Engineer: A phenylalanine juts from a helix at this site on our target, the chemotaxis protein CheYIII from Parvibaculaceae.

The target sequence is MSDMSAHAKRDLSKRHIVMVEESSYLRSILTQLVKSFEPRTFDMFPDEEQAIARMAFAPTDCVLIDWRPEEGIGPKLLKYIRRNTACQSPETGVVCMAATPSRESVELARDNGSNVYVTKPFSATELRKKIEASIYAPRNFVVAEGFVGPDRRHRKASFDGGDRRGAGPLTQNEIDSMMAD

The starting 94-residue minibinder is GKTLDELLDEYEKKIEGFSEDLRKDFKELIRKIKKVIDENPDFTARELMEELRKLWNEFRRKNPNIPMEAIKIAANLMIDVDDLVIEIKRRKKQ

This is the structural model for those sequences.
Amino acid sequence: MSDMSAHAKRDLSKRHIVMVEESSYLRSILTQLVKSFEPRTFDMFPDEEQAIARMAFAPTDCVLIDWRPEEGIGPKLLKYIRRNTACQSPETGVVCMAATPSRESVELARDNGSNVYVTKPFSATELRKKIEASIYAPRNFVVAEGFVGPDRRHRKASFDGGDRRGAGPLTQNEIDSMMAD
Amino acid sequence: GKTLDELLDEYEKKIEGFSEDLRKDFKELIRKIKKVIDENPDFTARELMEELRKLWNEFRRKNPNIPMEAIKIAANLMIDVDDLVIEIKRRKKQ
């Protein structure tokens, strides 16, 4: 058994990863990063319809979603993944990738069933950790009226009561805490 | 909103450019969707969607190598049918 500081270093070699990213430049960079993790398959698409079609015909373990809800990009795919009868993996890990996070954007991803949310730019190490978290650190999966996605524990921690006017940009730690709520 | 018949008619038009065999299978999927929904008025939305998933998996098994464009249309059909089923059952509950 290897050193436990890295015990659960997750082997991605049996995992099927899908990515949706409109920017051809970012797709090229992210493709190199994800391929270096050596997943079983990695399929990347410029648009949500192609990802929907891919997921309608074959299972996935993780989907990396370009998350720009203010432009209408991301929520349709996430709802498809969690709710649609054609999706082969409604419990797949979901990582939302966003360049300009906001509290509203993070809450929308959380409330639509995303597992994790990461801000651009990120390192290869950060991306791998988020992919692993979406696959290997599952919460109980919940199917309820109006929501399908990972179970969010009931938490008392209301760290601002939602009054963050004038606060600086959300940190990744704050985002991770919101996603756990 | 759109009726089930209107929705299904729209999709029959979208497949006119497909091969004869694929059109046949797609029309069969459409016919079975209508049959499942029409013949089970007492099913919940969830129960209907479970039956629709069986129809989808049957279509998928028959058509493992269809072009991506056809897959996109078929998947969108299932998205629109699911949405309509949910809406239909929400209205009945009022």

How do they meet?

Analyst: That phenylalanine, F57, lies against binder W56, R60, I66 and I71. The binder's third and fourth helices also reach a target loop running from N84 to Q88. All structures and binding changes here are computed predictions, not laboratory measurements.

Engineer: Take K to R at position 34, in binder helix 2, and P to Q at position 64, in a loop. Neither original residue steadily contacts the target. Would binding get stronger?

Analyst: Yes, it is predicted to, and this variant becomes the parent sequence. R34 makes no steady contact and Q64 only grazes target F57, so contacts hardly explain the gain.

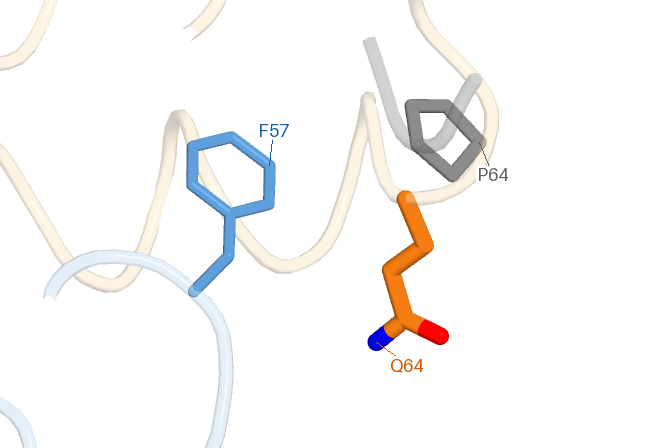
P to Q at position 64 near target F57, with the old side chain gray, the new one orange and the target blue. Dashes in these pictures mark polar contacts in a single prediction; the description keeps to bonds found in a majority of the models.

Engineer: Binder R60, in helix 3, rests against target F57 and Q88 and hydrogen-bonds to Q88. Does R to A at position 60 reduce the hold?

Analyst: Yes, the predicted hold is greatly reduced. No reliable binding arrangement emerges, probably because alanine supplies neither the long packing surface nor the hydrogen bond.

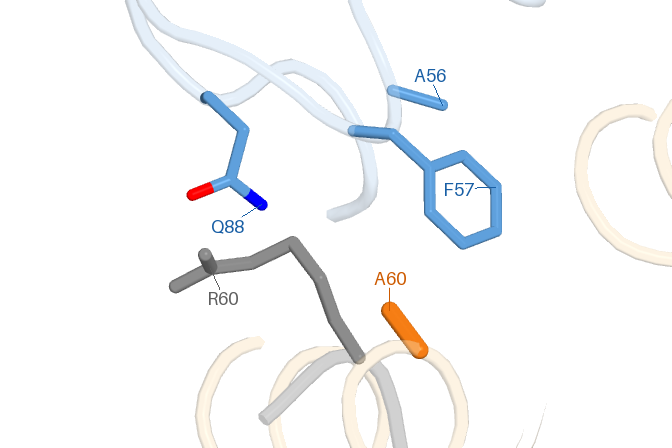
R to A at position 60, with target A56, F57 and Q88.

Engineer: How does binding shift with M to S at position 49, R to Q at position 53 and K to Y at position 72? In helix 3, M49 and R53 touch target T85, and R53 bonds to the target backbone at T85 and C87. K72, in helix 4, grazes target A53.

Analyst: Predicted binding shifts far downward, with no dependable placement. Losing R53's backbone bonds may contribute, but that replacement isn't isolated.

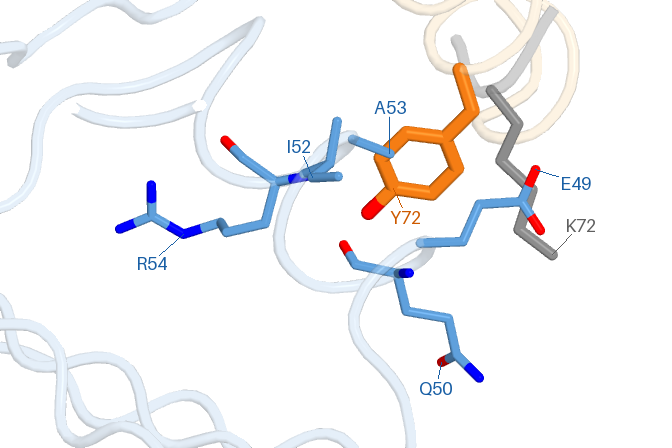
K to Y at position 72, overlaid on the earlier pose near target E49, Q50 and A53.

Engineer: Judge M to L at position 49, L to A at position 55 and R to A at position 60, all in helix 3. M49 meets target T85, R60 meets target F57 and Q88, and L55 has no steady partner. Does binding drop?

Analyst: Yes, it drops steeply in the prediction. The complex is uncertain, and alanine at 60 could account for that alone.

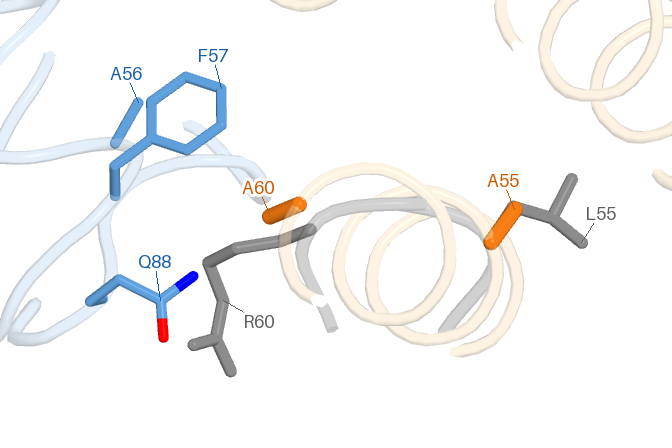
R to A at position 60 and L to A at position 55, with target F57 and Q88.

Engineer: Binder L52, in helix 3, just brushes target T85. Would L to W at position 52 strengthen binding?

Analyst: No, it is expected to weaken greatly. No convincing fit appears; the bulky indole may disturb the helix packing beside the target loop.

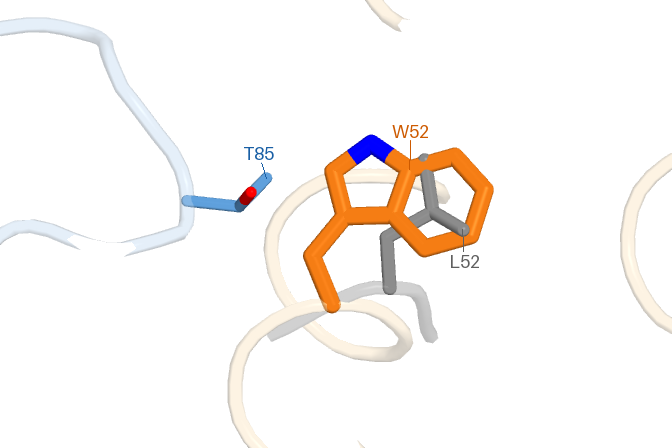
L to W at position 52, overlaid on the earlier pose near target T85.

Engineer: Does K to R at position 35, a helix 2 site without steady target contact, reduce the hold?

Analyst: No, the modelled hold is essentially unaffected. Arginine keeps the charge and likewise finds no partner. The parent sequence stays.

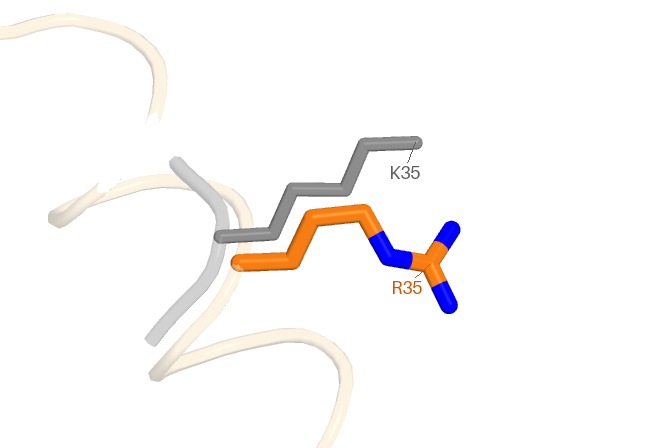
K to R at position 35, with no target residue nearby.

Engineer: Consider F to I at position 59 in helix 3, N to D at position 63 in the loop, and A to Y at position 75 in helix 4. F59 and N63 skim target F57, while A75 skims target I52 and A56. How does binding shift?

Analyst: Sharply downward, by prediction, leaving the placement unresolved. Tyrosine may overfill alanine's space, though any of the three could be responsible.

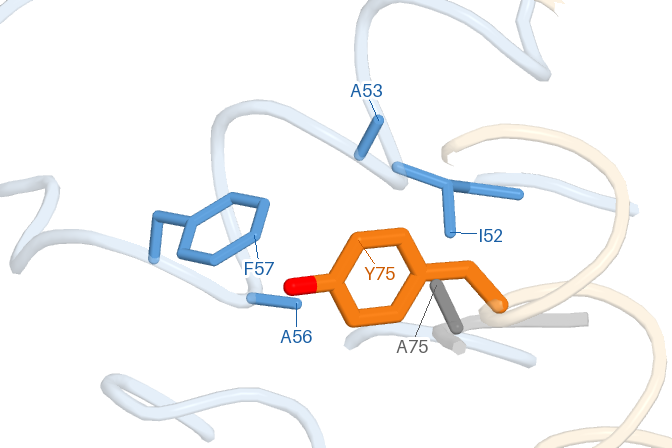
A to Y at position 75, with target I52, A53, A56 and F57.

Engineer: Judge L to M at position 52, N to I at position 63 and I to H at position 79. L52 brushes target T85, N63 brushes target F57, and I79, in helix 4, nestles against target I52 and Y80. Does binding drop?

Analyst: Yes, computed binding drops heavily, without a trustworthy arrangement. Polar histidine may suit that hydrophobic patch poorly, but its effect can't be separated from the others.

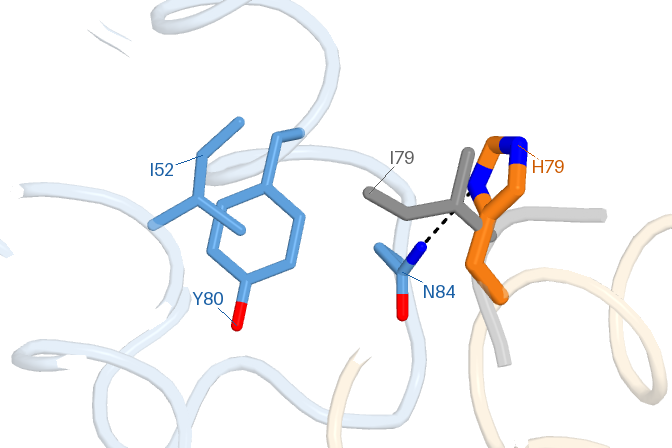
I to H at position 79, with target I52, Y80 and N84.

Engineer: Would R to H at position 60 strengthen binding, where arginine engages target F57 and Q88?

Analyst: No, it is predicted to weaken greatly, and the binder finds no clear seat. Histidine may lack the reach or positive charge that suits this position.

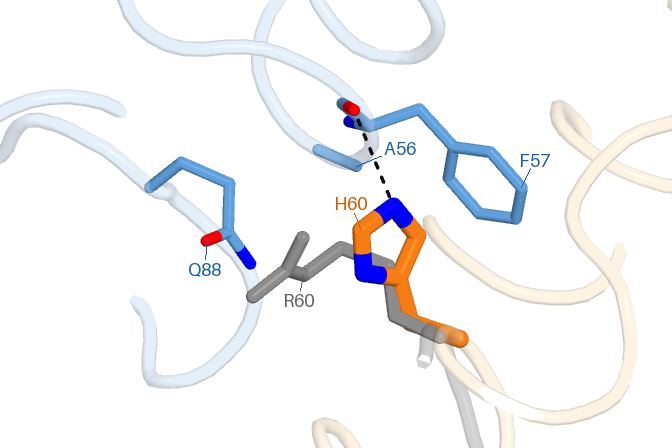
R to H at position 60, with target A56, F57 and Q88.

Engineer: Take F to W at position 43 in a loop, E to A at position 58 in helix 3, and K to I at position 72. Only K72 touches the target, lightly, at A53. Is the hold reduced?

Analyst: No, the predicted hold becomes firmer, and all three enter the parent sequence. I72 lies against target E49, perhaps using its hydrocarbon portion. W43 and A58 make no steady contact but could help indirectly.

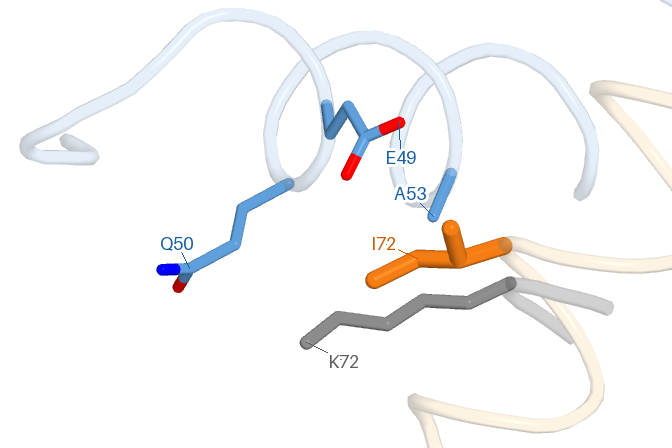
K to I at position 72, with target E49, Q50 and A53.

Engineer: Binder I71, in helix 4, presses against target A53 and F57. How does binding shift with I to F at position 71?

Analyst: Modelled binding shifts far downward. No reliable complex emerges, possibly because a rigid ring crowds target F57.

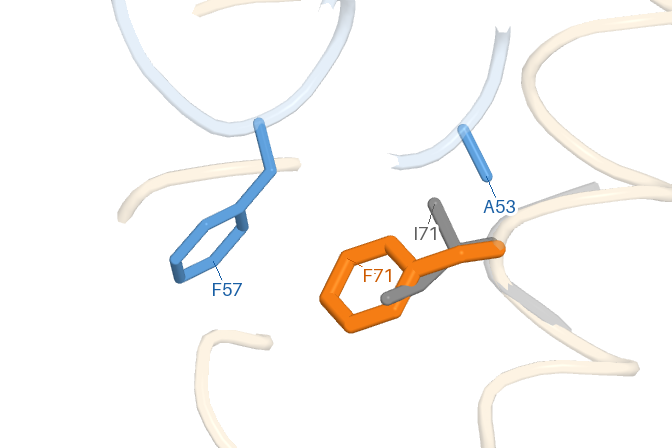
I to F at position 71, with target A53 and F57.

Engineer: Judge I to K at position 71, replacing that same contact with target A53 and F57. Does binding drop?

Analyst: No, predicted binding climbs greatly, making this the parent sequence. K71 still lies against target F57. Binder Q64 gains a hydrogen bond to that residue's backbone, and binder M68 now meets target Q50. Lysine's flexible chain may cover the ring while letting its neighbors settle.

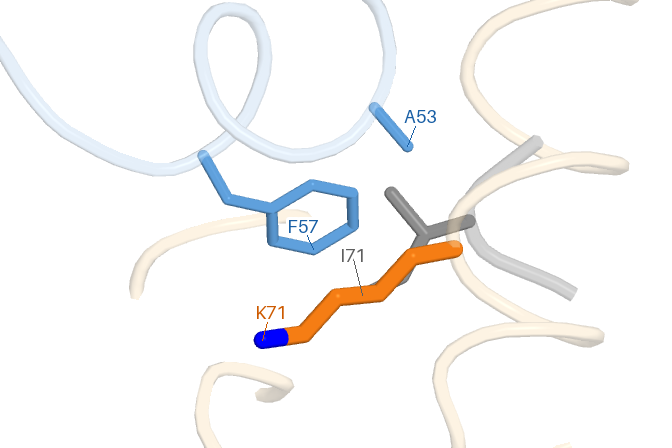
I to K at position 71, with target A53 and F57.

Engineer: Binder I66, in the loop, and A74, in helix 4, both contact target F57. Would I to Q at position 66 with A to M at position 74 strengthen binding?

Analyst: No, expected binding stays about the same, so neither is kept. M74 touches target F57, Q66 loses contact, and binder W56 loses a backbone bond to target A86. Methionine might offset those losses.

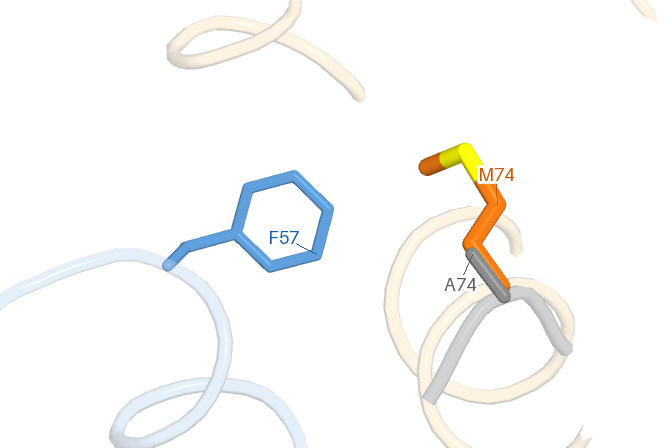
A to M at position 74, with target F57.

Engineer: Binder D82, in helix 4, hydrogen-bonds to target N84 and to both the side chain and backbone of target T85. Does D to T at position 82 reduce the hold?

Analyst: Yes, the computed hold is reduced. T82 retains only a bond to target T85. A hydroxyl probably cannot replace a carboxylate that accepts bonds from several directions.

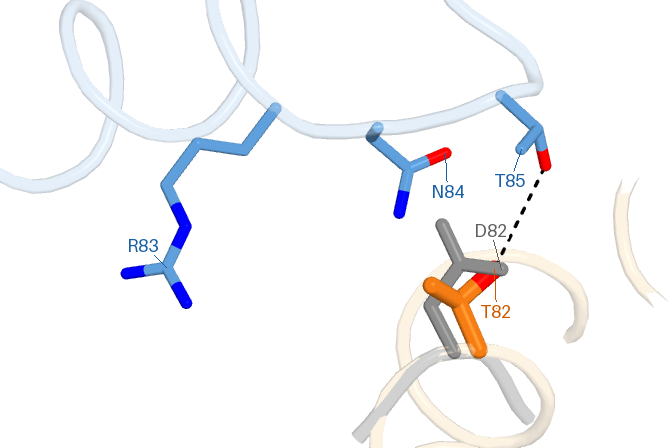
D to T at position 82, with target R83, N84 and T85.

Engineer: How does binding shift with M to G at position 49, removing a side chain that leans on target T85?

Analyst: It doesn't shift appreciably in the prediction, and the parent sequence stays. G49 only grazes target T85, while binder I72 picks up target Q50. Methionine's contact seems dispensable.

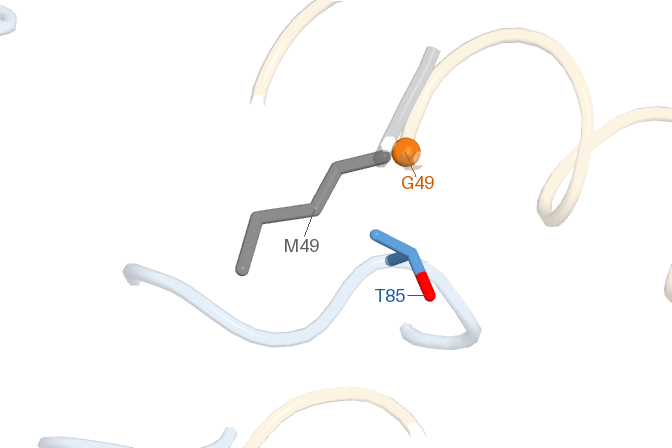
M to G at position 49, with target T85.

Engineer: Judge R to S at position 60, M to L at position 68 and M to F at position 78. R60 engages target F57 and Q88; the methionines, in helix 4, meet target Q50 and A86 respectively. Does binding drop?

Analyst: Yes, modelled binding drops sharply. L68 keeps target Q50, and F78 covers target T85 and A86, but S60 touches only target F57. Binder N57 also loses target Q88, and binder M49 loses target T85. Releasing Q88 is a plausible cause, though not isolated here.

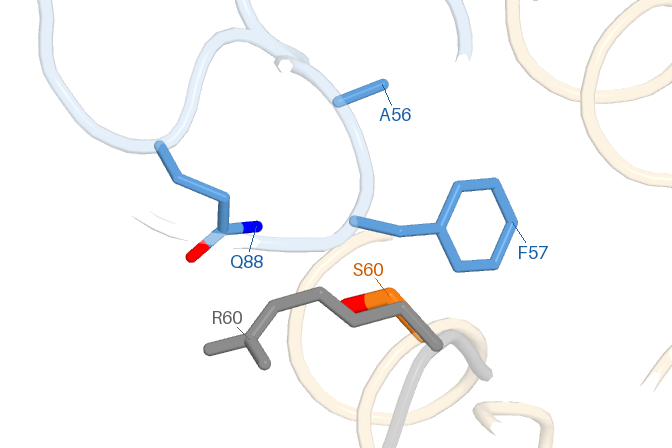
R to S at position 60, with target A56, F57 and Q88.

Engineer: Consider R to H at position 60, N to L at position 63 and I to Y at position 79. R60 holds target F57 and Q88, N63 skims target F57, and I79 meets target I52 and Y80. Would binding get stronger?

Analyst: No, it is predicted to weaken greatly. H60 and L63 preserve the old contacts. Y79 keeps target Y80 but trades target I52 for K76, and binder D83 gains a salt bridge with target K79. These contacts don't readily explain the fall; losing arginine's charge or the I52 packing may matter.

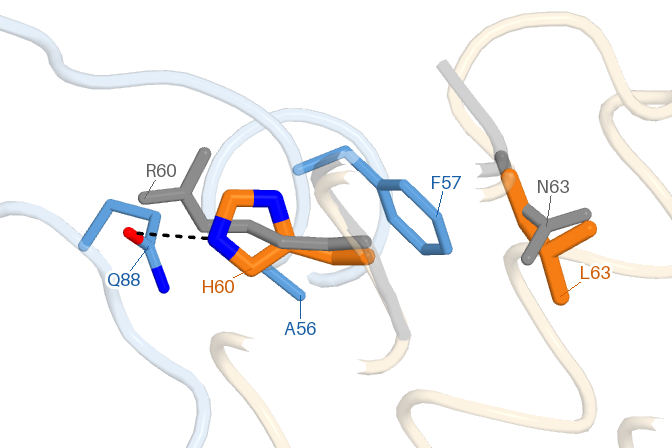
R to H at position 60 and N to L at position 63, with target F57 and Q88.

Engineer: Which design is best overall?

Analyst: The one carrying R34, W43, A58, Q64, K71 and I72. It is predicted to bind far better than the start, with a confidently modelled interface.

Its sequence is GKTLDELLDEYEKKIEGFSEDLRKDFKELIRKIRKVIDENPDWTARELMEELRKLWNAFRRKNQNIPMEAKIIAANLMIDVDDLVIEIKRRKKQ

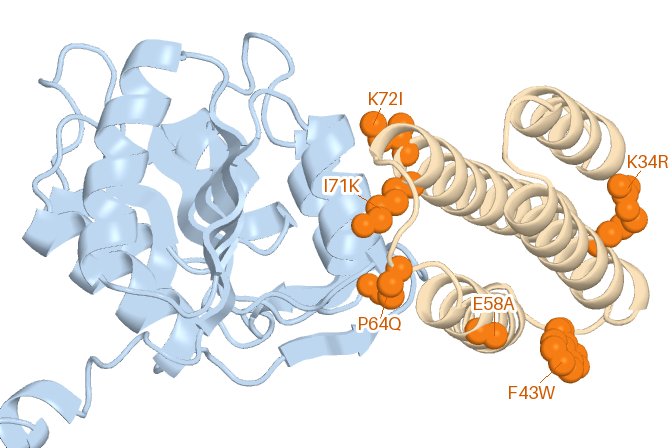
The final complex, with the target pale blue, the binder pale orange and changed side chains as orange spheres.

Engineer: What does this target want from a binder?

Analyst: The predictions favor surrounding target F57 with binder W56, I66, A74 and especially the long, flexible R60 and K71. The target loop favors hydrogen-bonding partners: binder R60 and N57 for Q88, and the D82 carboxylate for N84 and T85. Binder I79 appears to suit target I52 and Y80, and binder I72 target E49, though neither is varied alone.

They disfavor shortening R60, putting threonine at 82, or adding aromatic bulk at binder positions 52 and 71, and possibly 75 and 79.